# Engineering a nanobody against a RidA family protein

The target is a RidA family protein: MKTIHTDKAPAAVGPYSQAKIAGGFLFASGQVPINPETATVIEGGIEAQTEQVCKNIEAVLTEAGTDFSKVVKTTCFLADINDFKAFNEVYANYFISKPARSCVAVKDLPLGVSVEVEIIAEV

Starting nanobody, numbered sequentially rather than by an antibody scheme: QLQLVESGGGLVQPGGSLRLSCEASGSISSIIVMAWYRQAPGKQRELVAWIWREVITLYADSVKGRFTISRDNAKNTVYLQMNSLRPEDTAIYYCAASERVRGTIIRHWGKGTPVTVSS

Predicted complex (target, then binder):
């Protein structure tokens, strides 16, 4: 089992890793729209937030030696289900493999953000 | 029209302590994260610490174990307790608040409070 860490994605702020590799798969923590350089939530609405989430995911994928074409599962958490269409428009630019997906609205997300995305990918 | 006012900066000797305060006023119900940043002469502004919901915090590695961020929701005030100060902590310290308004995150800055650590 291999632990993945990159400074190009937000640092873990609790008892977890950015990702683990086991059994030929990458299991990544959910990503939130934090700028990894400043360690702060980004400004903007759902489109800007989803873009930052996807960039954070890209950094983890790259560190693991894989890419978006190898993503097999996503779990998507929205603060407001009415963001679903705008979220999908950005999401579709990155998740080109059309992974299996759950997308749900939740009561709260860390740091009051609008979106969090967790992935599983082949390595 | 969220407003942030810092106070508590000043001159202090190495090894000393200061407590910075930042009071938020105006439309405060949408604040999600409050933070302290600092900017030393000739350097870029850098995160010192942030706090979410009075309990979830993050600290820059350079200040871990020496600085403590805390928040008093009754006063809408965030604090930075700075202990074991070093000359490299010399900077202008800025308060920041991030608010979420209709799904959009907007960050606001205070004017800054100078801290000088020297003999």
């Amino acid at each position: 089992m291999k632990t993945i860490h990159t400074d190009k994605a937000p640092a873990a702020v609790g008892p977890y890793s950015q990702a683990k590799i086991a059994g030929g798969f990458l299991f990544a923590s959910g990503q939130v729209p934090i700028n990894p350089e400043t360690a702060t939530v980004i400004e903007g609405g759902i489109e800007a937030q989803t873009e930052q989430v996807c960039k954070n995911i890209e950094a983890v994928l790259t560190e693991a030696g894989t890419d978006f074409s190898k993503v097999v599962k996503t779990t998507c958490f929205l603060a407001d289900i009415n963001d679903f269409k705008a979220f999908n428009e950005v999401y579709a630019n990155y998740f080109i493999s059309k992974p299996a997906r759950s997308c749900v609205a939740v009561k709260d997300l860390p740091l009051g953000v609008s979106v969090e995305v967790e992935i599983i990918a082949e390595v | 029209q969220l407003q942030l006012v810092e106070s508590g900066g000043g001159l202090v000797q190495p090894g000393g302590s200061l407590r910075l305060s930042c009071e938020a006023s105006g439309s405060i119900s949408s604040i999600i994260v409050m933070a302290w940043y600092r900017q030393a002469p000739g350097k870029q502004r850098e995160l010192v610490a942030w706090i979410w919901r009075e309990v979830i915090t993050l600290y820059a590695d350079s200040v871990k174990g020496r600085f403590t961020i805390s928040r008093d929701n009754a006063k809408n005030t965030v604090y930075l307790q700075m202990n074991s100060l070093r000359p490299e902590d010399t900077a202008i310290y800025y308060c920041a608040a991030s608010e979420r308004v209709r799904g959009t995150i907007i960050r606001h800055w205070g004017k800054g409070t100078p801290v000088t650590v020297s003999s």

All structures and binding outcomes here come from computational prediction, not measurement.

## 1. Position 104

The first step changes T to K at position 104, in the binder's CDR3. Predicted binding is essentially unchanged, so the starting design remains the reference, the best design so far and the basis for the next step.

Both side chains rest against target G44. Nearby, binder G103 loses its backbone hydrogen bonds to target Q49 and S114, while binder R100 gains one to the backbone of target V113. Binder Y37 replaces W50 in bonding to the backbone of target A39. The gains may offset the losses.

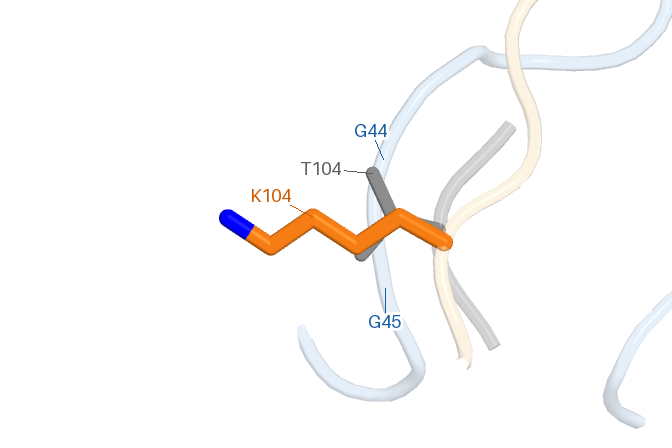
T to K at position 104 beside target G44 and G45, with the old side chain gray, the new one orange and target residues blue. Here and below, any dashes link polar atoms that lie close in one sampled model; the text goes by what most predictions agree on, which may be fewer bonds.

## 2. Positions 53 and 106

Combining R to K at position 53 in CDR2 with I to R at position 106 in CDR3 leaves predicted binding about level. Neither mutation is kept.

Lysine retains the positive charge and the salt bridge to target D108, while residue 106 only grazes target E43 in either form. The interface chemistry is thus largely preserved, although binder I105 loses contact with target V113.

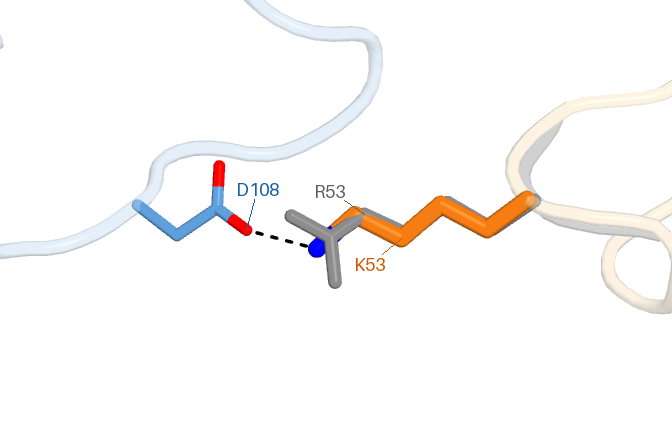
R to K at position 53, with target D108.

## 3. Positions 103 and 104

This step makes G to S at position 103 and T to L at position 104, both in CDR3. Predicted binding is much weaker, and the reference stands.

In the reference, the backbone of binder G103 hydrogen-bonds to target Q49 and S114, and binder T104 lies against target G44. The variant cannot be placed reliably, so its contacts are unknown. Glycine, lacking a side chain, may allow a close approach that serine obstructs.

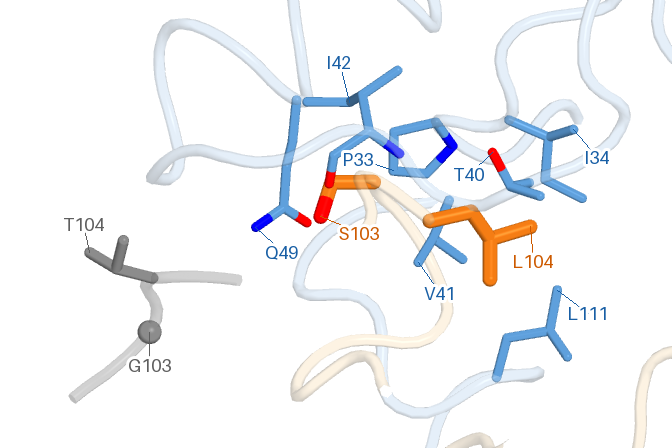
G to S at position 103 and T to L at position 104, overlaid on the reference pose near target P33, I34 and Q49.

## 4. Positions 103 and 104 again

With G to T at position 103 and T to H at position 104, predicted binding is also far weaker. The pair is discarded.

Again there is no dependable model of the complex. Both this variant and the last replace a glycine whose backbone bonds directly to the target, suggesting a need for its small size or flexibility. Both also alter position 104, however, so the cause is not isolated.

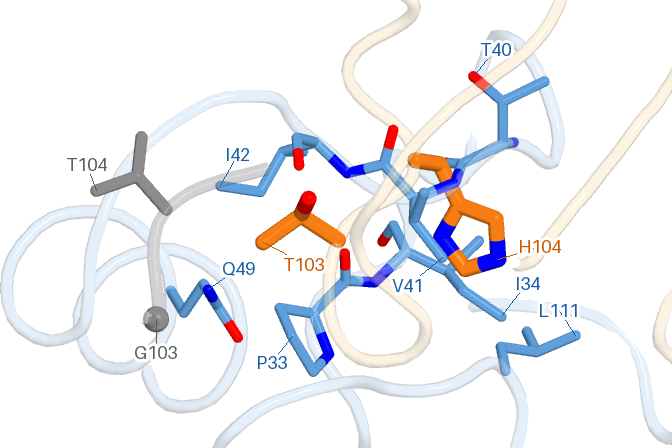
G to T at position 103 and T to H at position 104, overlaid on the reference pose near target P33, I34 and Q49.

## 5. Positions 50 and 100

Next come W to L at position 50 in CDR2 and R to Y at position 100 in CDR3. Predicted binding weakens, and neither is retained.

Binder W50 ordinarily touches target L111 and hydrogen-bonds to the backbone of A39. Binder R100 bonds to target S114 and the backbone of G112. Leucine lacks tryptophan's ring NH donor, and tyrosine is stiffer than arginine and uncharged. Either could matter, but the variant's placement is too uncertain to tell.

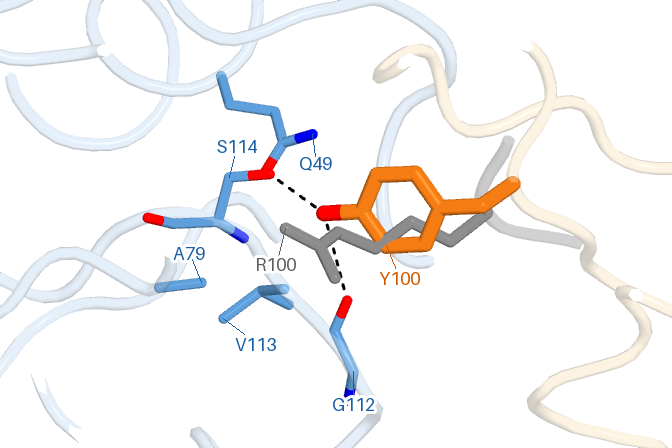
R to Y at position 100, with target Q49, A79, G112, V113 and S114.

## 6. Positions 53 and 98

Pairing R to L at position 53 with S to R at position 98, in CDR3, makes predicted binding much weaker. The reference is unchanged.

Leucine cannot form the salt bridge to target D108. Meanwhile, a small serine that just brushes target V41 becomes long and charged, perhaps a poor match for that nonpolar neighbour. Without a reliable bound structure, both explanations remain inferences.

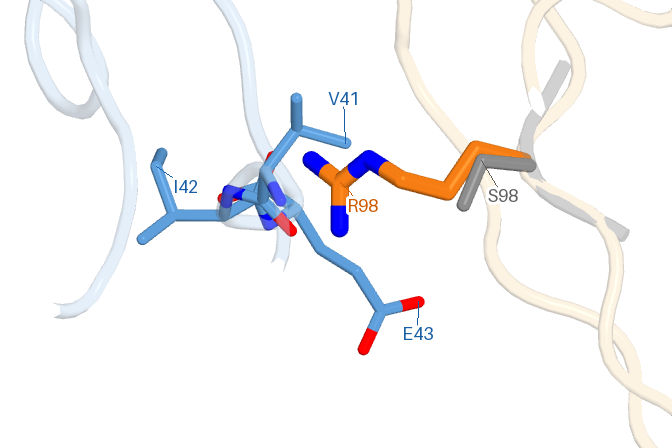
S to R at position 98, superimposed on the reference pose beside target V41, I42 and E43.

## 7. Positions 98 and 105

Here S to R at position 98 accompanies I to Y at position 105. Predicted binding weakens sharply, and both are dropped.

Binder I105, in CDR3, nestles among target V41, I42, E43, Q49 and V113, with its backbone bonded to that of G44. Tyrosine may be too bulky there, although no trustworthy pose emerges to show it. Since R98 also appears in the previous variant, it could be responsible instead.

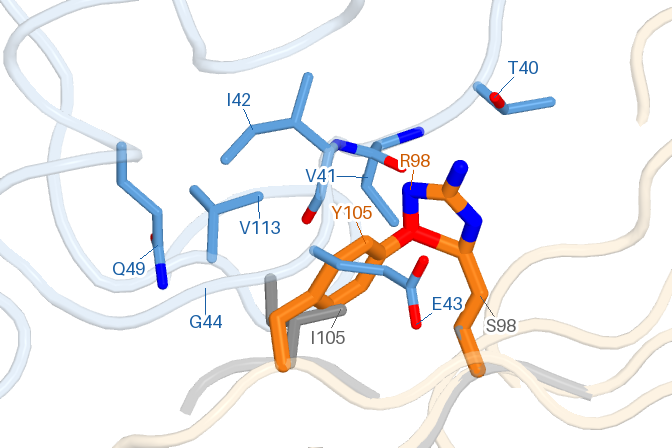
S to R at position 98 and I to Y at position 105, superimposed on the reference pose near target T40 to G44, Q49 and V113.

## 8. Position 104

Changing T to V at position 104 makes little difference to predicted binding, so threonine stays.

Valine has a similar shape without the hydroxyl, and it still meets target G44. As with lysine, the modelled hydrogen bonds of binder G103 and W50 disappear, while binder R107 gains contact with target T40. Position 104 appears tolerant, and any need for G103 may reflect space or loop shape more than those particular bonds.

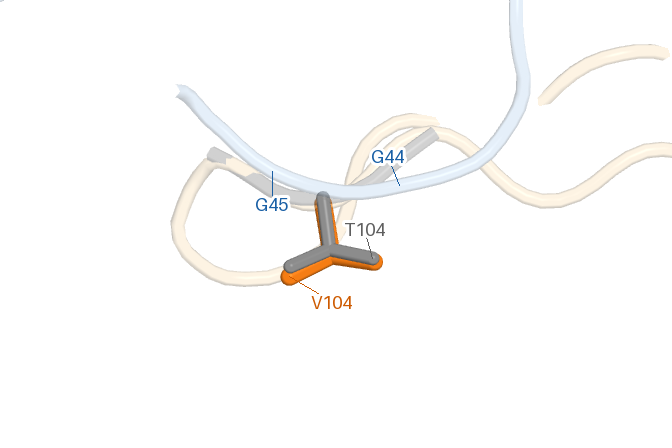
T to V at position 104, with target G44 and G45.

## 9. Positions 58 and 100

This step makes L to Y at position 58 in CDR2 and R to K at position 100. Predicted binding is stronger, and the variant becomes the reference.

Binder Y58 keeps leucine's contact with target V13 and extends to A39. Binder K100 keeps the hydrogen bond to the backbone of target G112, exchanges the S114 bond for one to the V113 backbone, and also lies against G112. The larger ring plausibly bridges two target loops, while lysine's amino group suits backbone carbonyls. Their separate contributions are unknown.

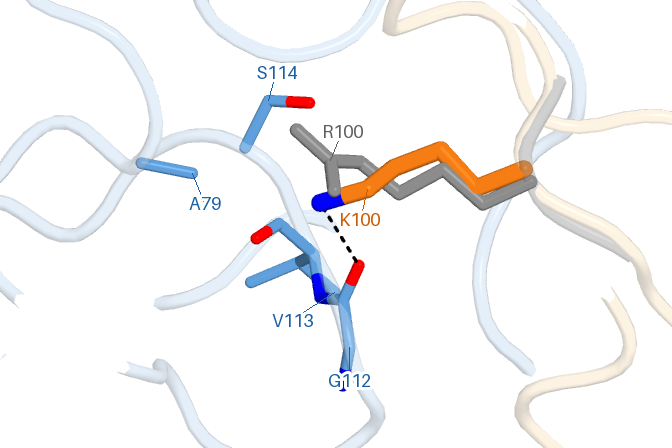
R to K at position 100, with target A79, G112, V113 and S114.

## 10. Positions 52 and 100

After W to M at position 52 in CDR2 and K to G at position 100, predicted binding is far weaker. Neither mutation carries forward.

Binder W52 covers target L109, P110 and L111, a nonpolar stretch that slender methionine probably covers less well. Glycine removes the side chain that bonds to target G112 and V113. The new pose is uncertain, but both mutations may loosen the hold on the same loop.

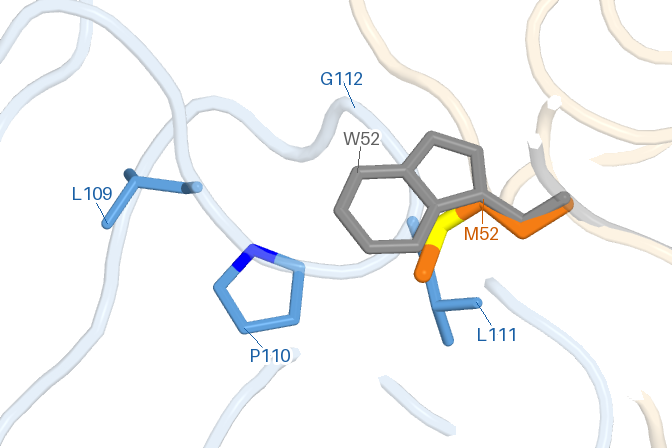
W to M at position 52, laid onto the reference pose beside target L109, P110, L111 and G112.

## 11. Positions 50 and 104

The mutations W to V at position 50 and T to N at position 104 give weaker predicted binding and are set aside.

Valine loses the hydrogen bond to target A39 and scarcely reaches L111, which also loses contact with binder I32 and V33. Binder N104 still touches target G44 and now hydrogen-bonds to the G45 backbone. Thinner packing around target L111 may outweigh that new bond.

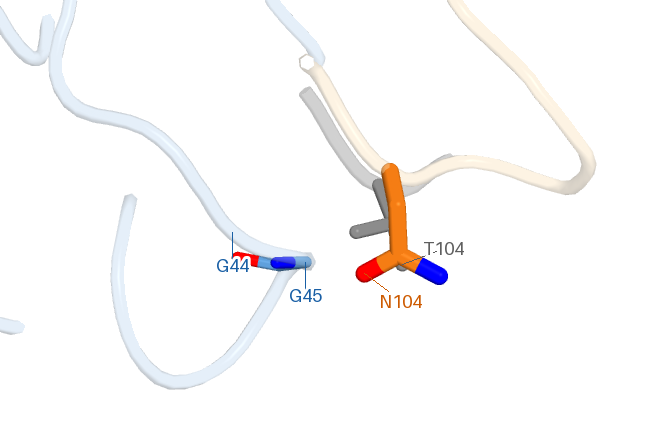
T to N at position 104, with target G44 and G45.

## 12. Positions 53 and 100

Next, R to G at position 53 joins K to R at position 100. Predicted binding is much weaker, so the reference holds.

Glycine gives up the salt bridge to target D108 and makes no lasting contact. Binder R100 bonds to target G112, V113 and S114, but binder G103 and I105 both lose target Q49. Because the restored arginine remains well engaged, the missing salt bridge is a plausible main cause, though it is not tested alone.

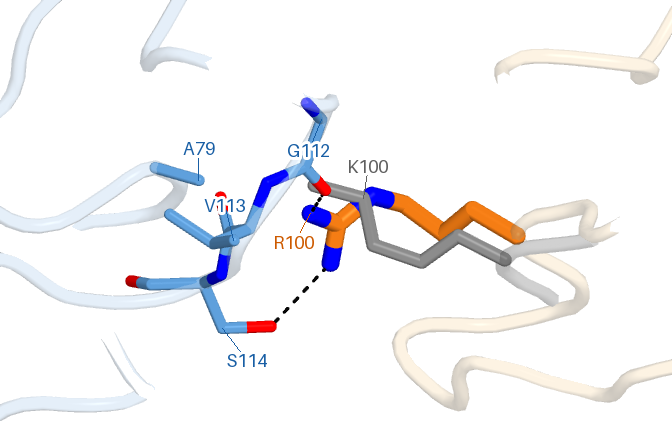
K to R at position 100, with target A79, G112, V113 and S114.

## 13. Positions 32 and 58

With I to Y at position 32 in CDR1 and Y to V at position 58, predicted binding weakens. The reference keeps its residues.

Binder Y32 retains contact with target G112 but loses L111, and binder V58 retains target V13 but loses A39. Other contacts around target A39 and T40 rearrange. Each mutation narrows its residue's coverage, suggesting that fit matters more than size alone.

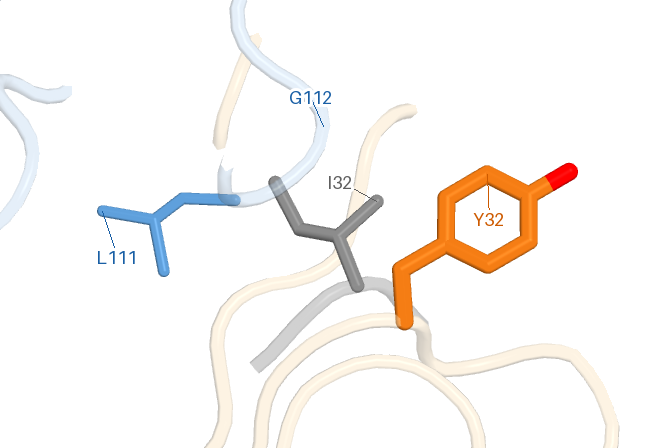
I to Y at position 32, with target L111 and G112.

## 14. Position 98

A single mutation, S to Y at position 98, strengthens predicted binding. This variant is the new reference.

Where serine hardly reaches target V41, tyrosine sits against it. Binder Y37 loses contact with target T40, and binder R107 loses its hydrogen bond to the target V41 backbone. The gain belongs to this mutation, probably because covering a nonpolar valine with an aromatic ring more than repays those losses.

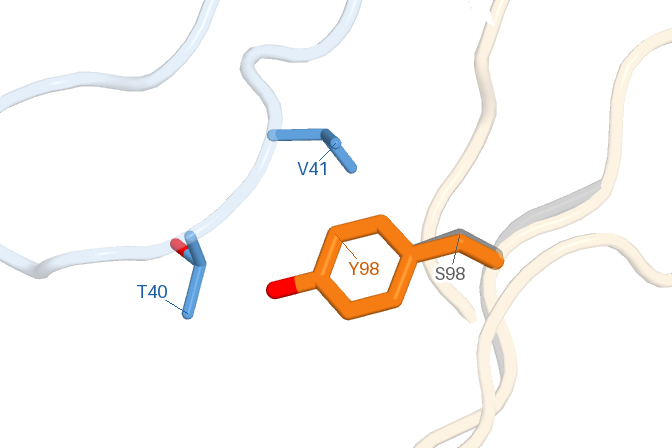
S to Y at position 98, with target T40 and V41.

## 15. Positions 55 and 104

Making V to G at position 55 in CDR2 and T to K at position 104 leaves predicted binding much as it is. Neither is adopted.

Residue 55 has no persistent target contact in either form. Binder K104 keeps target G44 but loses G45, while contacts around target A39 and T40 shift toward binder Y37. The result agrees with the earlier tolerance of lysine at 104.

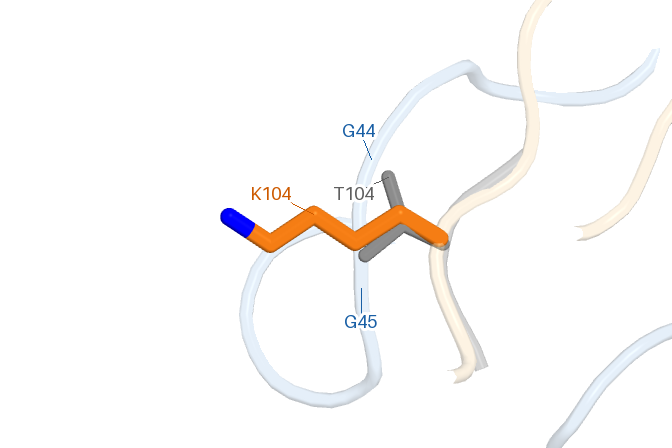
T to K at position 104, with target G44 and G45.

## 16. Positions 30 and 107

This step combines S to D at position 30 in CDR1 with R to S at position 107 in CDR3. Predicted binding is weaker, and the reference stands.

Residue 30 does not consistently touch the target before or after. Binder S107 keeps the packing and backbone hydrogen bond to target E43, but an ordinary hydrogen bond replaces the salt bridge. Losing that charge pairing may explain the result, although an indirect effect of binder D30 cannot be excluded.

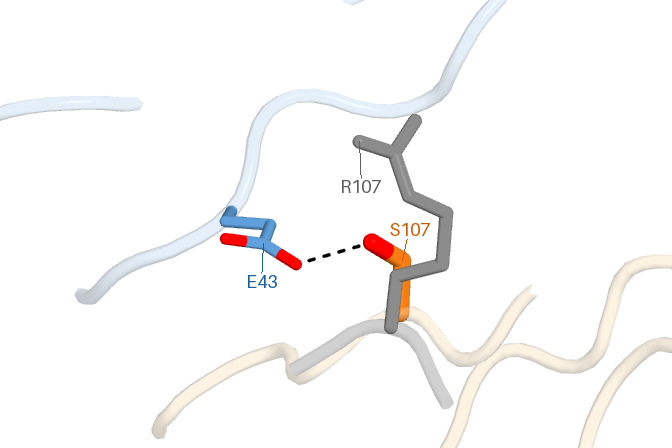
R to S at position 107, with target E43.

## 17. Position 106

Changing I to V at position 106 has no appreciable effect on predicted binding, and isoleucine stays.

Both residues merely skim target E43, and no other contact changes. Trimming this peripheral side chain apparently costs little.

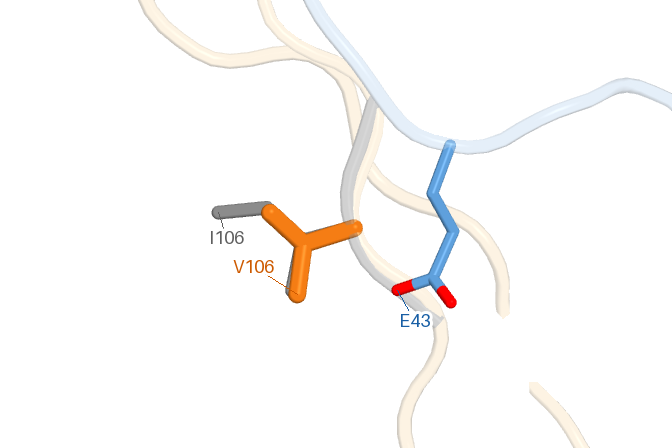
I to V at position 106, with target E43.

## 18. Position 98

The mutation Y to T at position 98 weakens predicted binding, so tyrosine is retained.

Threonine no longer reaches target V41. Binder I105 and R107 pick up contacts with that valine, and binder Y37 regains target T40, while binder I105 loses target V113. These adjustments apparently cannot replace the ring, consistent with the earlier comparison of serine and tyrosine.

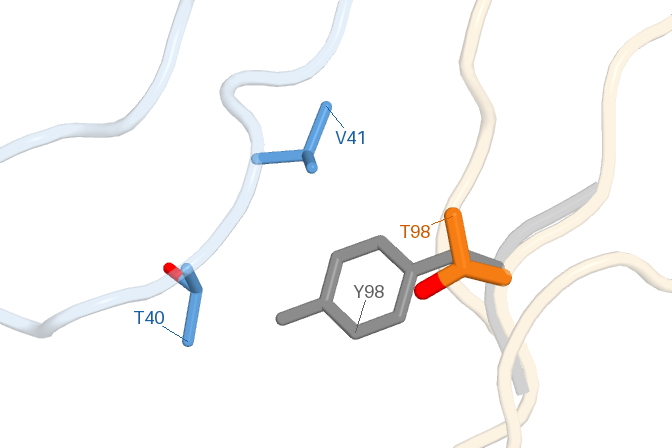
Y to T at position 98, with target T40 and V41.

## The resulting design

The best design is the reference established in step 14: QLQLVESGGGLVQPGGSLRLSCEASGSISSIIVMAWYRQAPGKQRELVAWIWREVITYYADSVKGRFTISRDNAKNTVYLQMNSLRPEDTAIYYCAAYEKVRGTIIRHWGKGTPVTVSS

It carries L to Y at position 58, S to Y at position 98 and R to K at position 100. Its predicted binding is much stronger than that of the starting nanobody, with moderate confidence in the modelled interface.

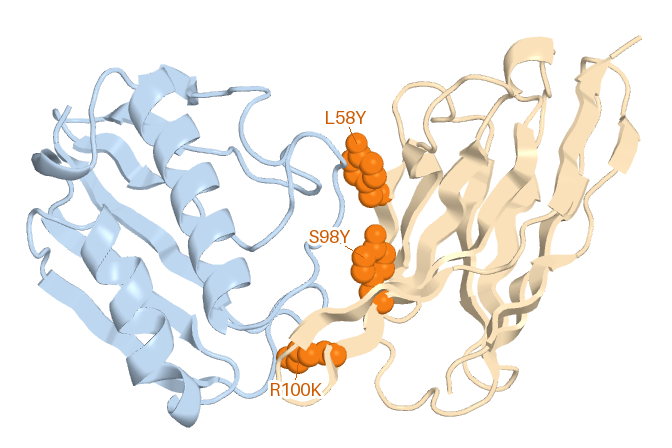
The whole final complex, with the target pale blue, the binder pale orange and side chains that differ from the start as orange spheres.

## What this target wants from a binder

The site consists mostly of loops, and the predictions favor covering their nonpolar surfaces with aromatic side chains. The clearest case is binder Y98 against target V41, preferred over serine and threonine in single mutations. Paired mutations support binder Y58 across target V13 and A39, and binder I32, W50 and W52 around target L111.

Among polar contacts, again judged from paired mutations, the predictions favor a positive residue at binder position 53 facing target D108, arginine at 107 facing target E43, and lysine at 100 bonding to the backbone of target G112 and V113. They also favor keeping binder G103 and I105 close to target Q49.

The changes to avoid appear to be shrinking the interface aromatics, removing those positive charges, enlarging binder residues 32, 103 or 105, and placing arginine at 98. Binder positions 55 and 106 accept the substitutions tried, and 104 accepts lysine or valine, but none of these improves predicted binding.